# Design review: a minibinder for the HD domain-containing protein of Algoriphagus aquimarinus

Target sequence: MQGYRTLRKRVLSNLEANLPKSLTYHALDHTLDVLNVCNQYIRREKLSEEDRYLLRMGAIVHDMGFLKGSSNHEEVGAGMAEIIMKDLGVKPKAIEQVKGLVMATKIPQSPKNHLQRIICDADLDYLGRQDYPEISEKLFEELKNMNVISTPQQWKDLQINFLKAHQYHTPFAIKNREPQKQIWLKKLLAS

Starting binder: QTREEAAREFRRLIAEFIRLSEQGVPPSGPEMRRILAAIDAFLDRHPDFQYVFDWIRMAYGNR

The two are predicted to dock like this:
Amino acid sequence: MQGYRTLRKRVLSNLEANLPKSLTYHALDHTLDVLNVCNQYIRREKLSEEDRYLLRMGAIVHDMGFLKGSSNHEEVGAGMAEIIMKDLGVKPKAIEQVKGLVMATKIPQSPKNHLQRIICDADLDYLGRQDYPEISEKLFEELKNMNVISTPQQWKDLQINFLKAHQYHTPFAIKNREPQKQIWLKKLLAS
Amino acid sequence: QTREEAAREFRRLIAEFIRLSEQGVPPSGPEMRRILAAIDAFLDRHPDFQYVFDWIRMAYGNR
Repeated sequence: MQGYRTLRKRVLSNLEANLPKSLTYHALDHTLDVLNVCNQYIRREKLSEEDRYLLRMGAIVHDMGFLKGSSNHEEVGAGMAEIIMKDLGVKPKAIEQVKGLVMATKIPQSPKNHLQRIICDADLDYLGRQDYPEISEKLFEELKNMNVISTPQQWKDLQINFLKAHQYHTPFAIKNREPQKQIWLKKLLAS
Repeated sequence: QTREEAAREFRRLIAEFIRLSEQGVPPSGPEMRRILAAIDAFLDRHPDFQYVFDWIRMAYGNR
């Protein structure tokens, strides 16, 4: 797709250089993790050329709003991405689809189509993975940096209640991620 | 208002939201409506906290 490689380079370089260091979870590593998971869905489902680039662009740009201080970051990020995509000659329909992917990641997630279900599950893929403890600790550190979570008990309770409320959207994640998510939930409840 | 003062206010509002949610007070209950309105007003002044409240509301708002 026209402009994808330039978009990727500009956005990833900007995230690497300019994301606040206090964002320990919403860092470049998160964007790369989501992109990697999206690539696994692309290969597994044999998505069309158009759909794979829409999904990759969505993953790359979905957290750009944190460059502007996390304020309504999905809406802000969608607007920032639109400006760059227009400059790169991305077609208007593709721009609207990528904006839709970014907006779908807003919690609570309410995806309206299959690509939106994929990016929503990719955004929270770690909940059902072996590296959940490592990644969740990055979020705990970020929330401590904001002074909004002050005790380990508050953090434990937030994790338990979020894991209970969260639902995967794709058949793959329901089958292959939900079981490990339930194991993490049980471990938190026993601790 | 400093960032520290904002975070303290947010923690207080969130603690009340969580308390009411755990007691089973619905969003339409008078006390919950008052707290949600106070949170909305806070987020208008401090929108950087919006994504944190989105997580908390999802975690505690499902009954």

All structures and binding outcomes here are computed predictions, not experimental measurements.

## Helices 1 and 3 of the binder

The first candidate, with glutamate in place of Arg11 and valine in place of Ala59, is set against the starting design, and its predicted binding is far inferior. Originally, Arg11 in helix 1 hydrogen-bonds to the backbone of target Asn147, while Ala59 in helix 3 rests against target Asn161 and Phe162. The candidate cannot be placed reliably on the target, so neither mutation can be singled out. The starting design remains the incumbent.

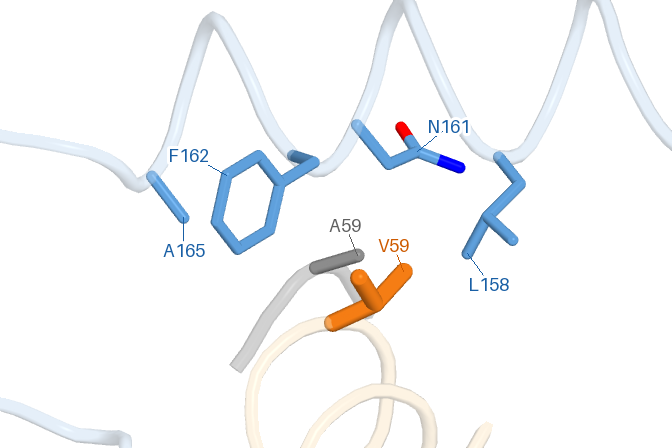
Valine in place of Ala59 near target Asn161 and Phe162, with the old side chain gray, the new one orange and target residues blue. In every panel, a dashed line is a polar contact in that particular model; some don't hold up in repeat predictions, and the text doesn't count them.

Should tryptophan be put in place of Gln50 in helix 3, recognition of the target is predicted to deteriorate. Both side chains only graze target Asn72 and Lys106, so the contacts do not explain the loss. Gln50 stays.

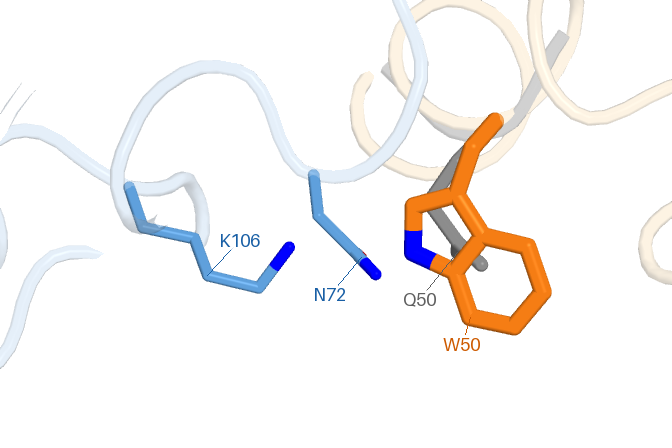
Tryptophan in place of Gln50, with target Asn72 and Lys106.

For arginine in place of Trp55, the predicted verdict is an improved binder. This helix 3 position lies against target Ile107, Leu139 and Phe162 before and after. Arginine's long aliphatic stem may cover these hydrophobic residues while its charged tip stays solvated, though the unchanged partners leave the gain unexplained. This candidate becomes the incumbent.

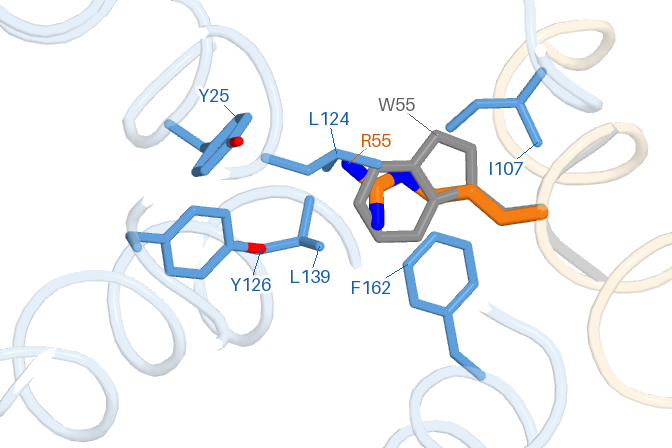
Arginine in place of Trp55, with target residues including Ile107, Leu139 and Phe162.

Carrying serine in place of Arg3 and valine in place of Phe49, the binder is modelled to bind worse than the incumbent. In helix 1, serine gives up Arg3's hydrogen bond to the backbone of target Asn145. In helix 3, Phe49 spans target Met146 and Val148, whereas the shorter valine reaches only the methionine. Either loss could matter, and both mutations are dropped.

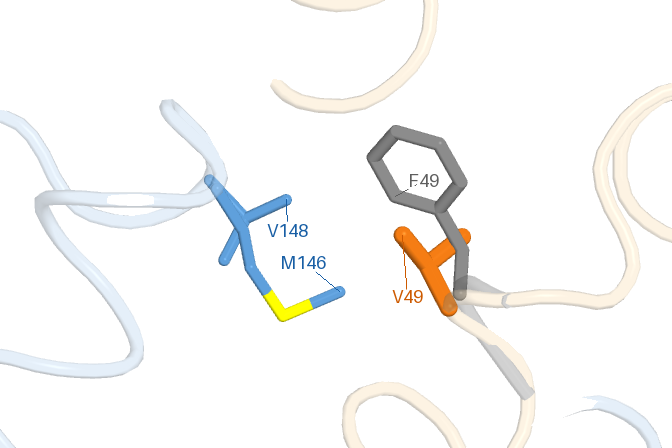
Valine in place of Phe49, with target Met146 and Val148.

Threonine in place of Ile14, together with phenylalanine in place of Met58, is expected to raise affinity. Position 14 in helix 1 makes no lasting target contact in either form. In helix 3, Phe58 inherits methionine's partners: target Ile107, Pro108, Phe162, Ala165 and His166. A rigid ring plausibly fills this largely nonpolar site better, but its effect is not separated from that of Thr14. Both mutations join Arg55 in the incumbent.

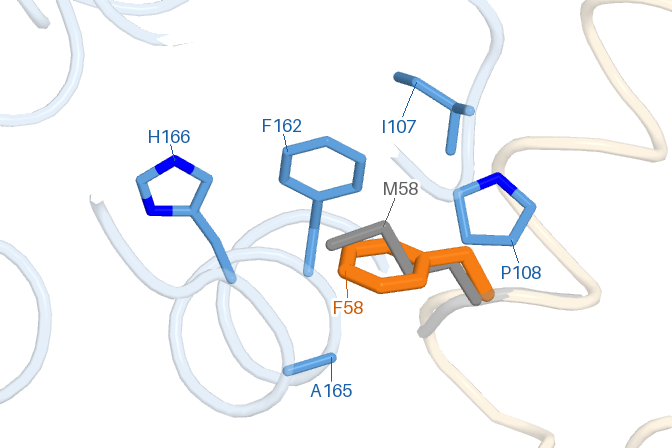
Phenylalanine in place of Met58, with target Ile107, Pro108, Phe162, Ala165 and His166.

## Around the target's Ser71 and Asn147 loops

A candidate with serine in place of Gln50 is compared with the incumbent, and its computed binding is about the same. In the incumbent, Gln50 leans on target Ser71; serine only brushes that residue and target Asn72. The contact therefore seems to contribute little, and Gln50 is retained.

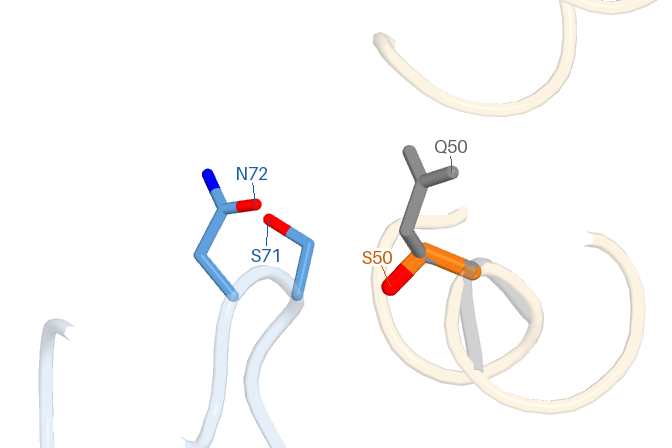
Serine in place of Gln50, with target Ser71 and Asn72.

If helix 1 takes glycine in place of Ala7 and leucine in place of Phe10, predicted recognition continues essentially unaltered. Ala7 sits against target Asn147, while glycine merely skims that loop. Leucine preserves Phe10's hydrophobic contact with target Val148. Elsewhere, binder Asp48 meets target Gly69 and binder Tyr60 gains a hydrogen bond to the backbone of target Asp157, perhaps offsetting the missing methyl group. Neither mutation is adopted.

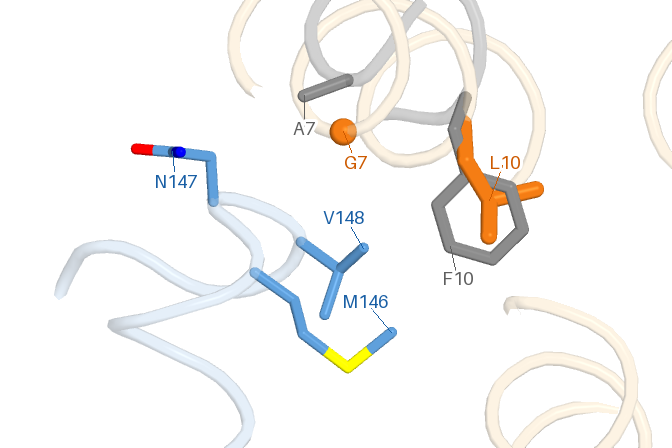
Glycine in place of Ala7 and leucine in place of Phe10, with target Met146, Asn147 and Val148.

With leucine in place of Arg11 and valine in place of Ala59, the computed verdict is a severely impaired binder. Leucine still touches target Val148, but its side chain cannot hydrogen-bond to the backbone of target Asn147. Valine keeps alanine's partners, target Asn161 and Phe162. Meanwhile, binder Val52 loses target Val148, and binder Asp54 approaches the like-charged target Glu74.

As in the first candidate, removing Arg11 coincides with adding Val59. The cause could be the missing hydrogen bond, a branched side chain that suits helix 3 poorly, or both. The incumbent stands.

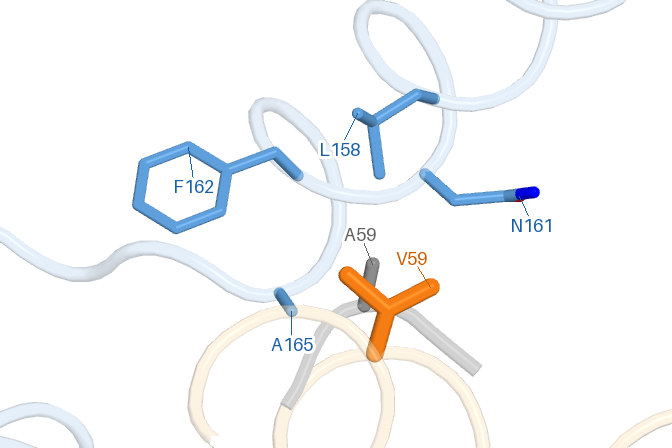
Valine in place of Ala59, with target Leu158, Asn161, Phe162 and Ala165.

Carrying aspartate in place of Glu4, the binder is predicted to bind like the incumbent. Glu4 in helix 1 has no consistent target partner, and the shorter acid only grazes target Asn147. Binder Arg11 gains a hydrogen bond to that asparagine, without evident benefit. Glu4 stays.

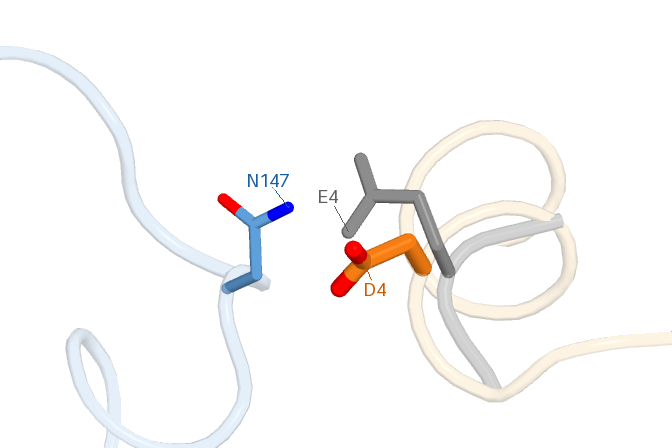
Aspartate in place of Glu4, with target Asn147.

## The surface around target Phe66, Ser71 and Met146

Tryptophan in place of Phe10, combined with leucine in place of Tyr51, is expected to lower affinity sharply. Tyr51 in helix 3 nestles against target His26, Phe66 and Met146 and hydrogen-bonds to target Glu142. Leucine, lacking both ring and hydroxyl, retains only the Phe66 contact.

Trp10 still meets target Val148, but binder Arg11 loses its hold on that loop and binder Pro47 leaves target Ser71. A new hydrogen bond from binder Arg3 to the backbone of target Met146 apparently fails to compensate. Losing tyrosine is a likely cause, although tryptophan's bulk may contribute. Neither mutation is kept.

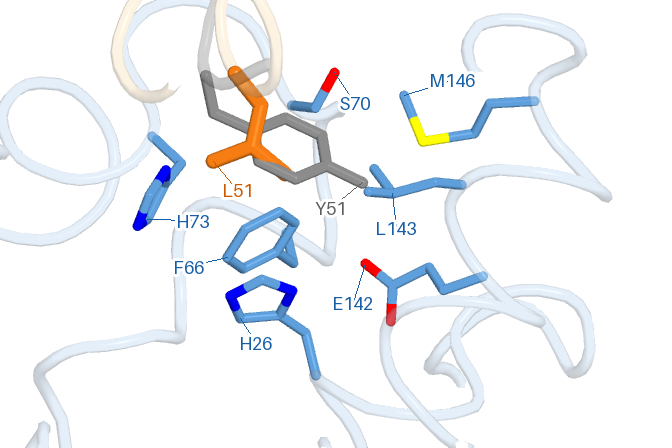
Leucine in place of Tyr51, with target residues including His26, Phe66, Glu142 and Met146.

When histidine in place of Pro47 is set against the incumbent, modelled binding is practically indistinguishable. Either residue rests on target Ser71 from the beginning of helix 3, suggesting that this contact does not depend on proline's shape. Pro47 remains.

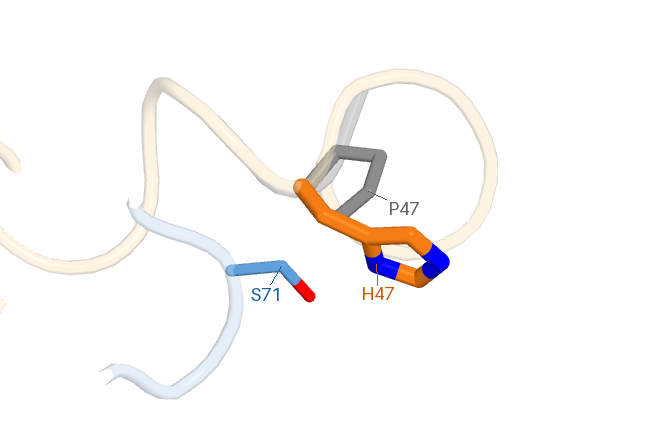
Histidine in place of Pro47, with target Ser71.

Should leucine be put in place of Ala7, recognition is predicted to deteriorate greatly. Leucine keeps the contact with target Asn147 and adds target Met146. However, binder Arg11 and Phe49 both lose target Val148, and binder Tyr51 loses target Met146. The larger side chain probably wedges its neighbours away from this surface. Ala7 is retained.

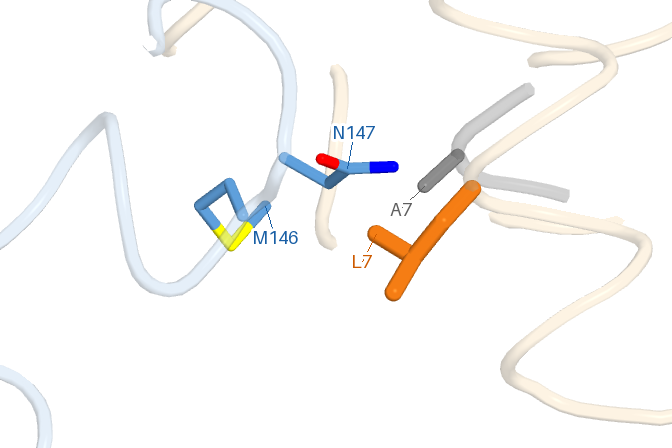
Leucine in place of Ala7, with target Met146 and Asn147.

## Helix 3 opposite target Ser71 and Lys106

For leucine in place of Tyr51 with tyrosine in place of Asp54, the predicted verdict is a greatly impaired binder. The mutations remove both the hydroxyl that bonds to target Glu142 and the carboxylate that forms a salt bridge with target Lys106. No dependable bound arrangement emerges, so new contacts cannot be described or the damage apportioned. The candidate is set aside.

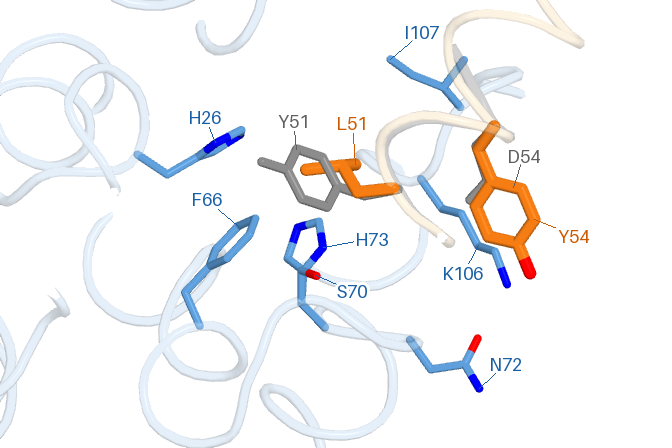
Leucine in place of Tyr51 and tyrosine in place of Asp54, with target residues including His26, Phe66 and Lys106.

Carrying arginine in place of Pro47 and glutamate in place of Asp54, the binder is modelled to bind much like the incumbent. Arg47 maintains the contact with target Ser71. Glu54 preserves the salt bridge to target Lys106, although it also comes near the negative charge of target Glu74. Keeping an acid here may explain the tolerance. The incumbent is unchanged.

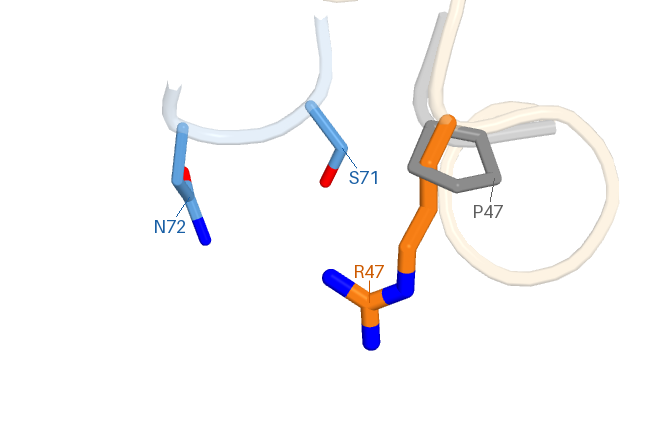
Arginine in place of Pro47, with target Ser71 and Asn72.

Glutamate in place of Gln50, paired with valine in place of Tyr51, is expected to lower affinity steeply. Glu50 stays against target Ser71 and adds a hydrogen bond to the backbone of target Asn72. Val51 touches target Phe66 but forfeits target His26, Glu142 and Met146, while binder Arg55 trades target Ile107 for target Leu139. The missing tyrosine is again the likeliest explanation, though it is not isolated. Both mutations are dropped.

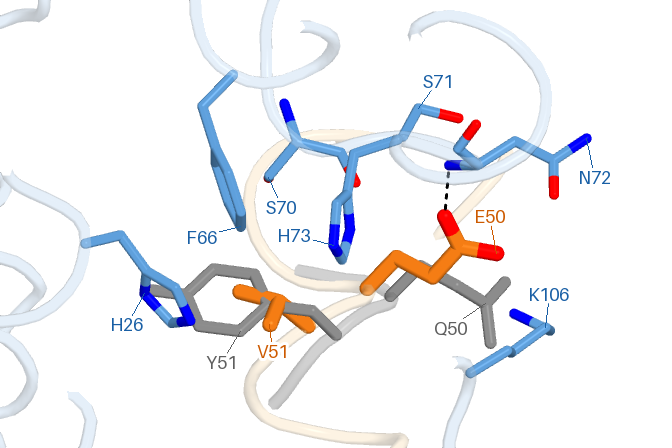
Valine in place of Tyr51 and glutamate in place of Gln50, with target residues including His26, Phe66, Ser71 and Asn72.

## The interface as a whole

The best design has threonine in place of Ile14, arginine in place of Trp55 and phenylalanine in place of Met58. It is predicted to bind better than the starting design, and its interface is modelled with confidence.

Final binder: QTREEAAREFRRLTAEFIRLSEQGVPPSGPEMRRILAAIDAFLDRHPDFQYVFDRIRFAYGNR

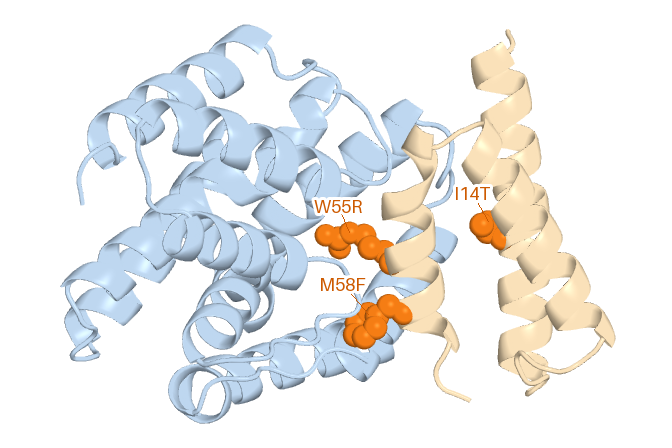
The final complex, with the target pale blue, the binder pale orange and side chains that differ from the start as orange spheres.

The predictions favor a binder whose helix 3 carries most of the interface. Tyr51 offers a ring to target His26, Phe66 and Met146 and a hydroxyl to target Glu142. Every candidate lacking it fares far worse, although each has a second mutation. Hydrophobic Phe49 and Val52 cover target Met146 and Val148, and either acid at position 54 pairs with target Lys106. Beside target Ile107 and Phe162, the predictions prefer arginine to tryptophan at position 55, and favor Phe58 as tested alongside Thr14.

On helix 1, they favor a small residue at position 7, a hydrophobic one such as phenylalanine or leucine at 10, and Arg11 reaching the backbone of target Asn147. Binder positions 4 and 47 tolerate the replacements tried, and position 50 accepts serine. The predictions argue against bulk at position 7, tryptophan at 50 and aliphatic substitutes for Tyr51, as well as replacing Arg11 while introducing Val59, or combining Ser3 with Val49.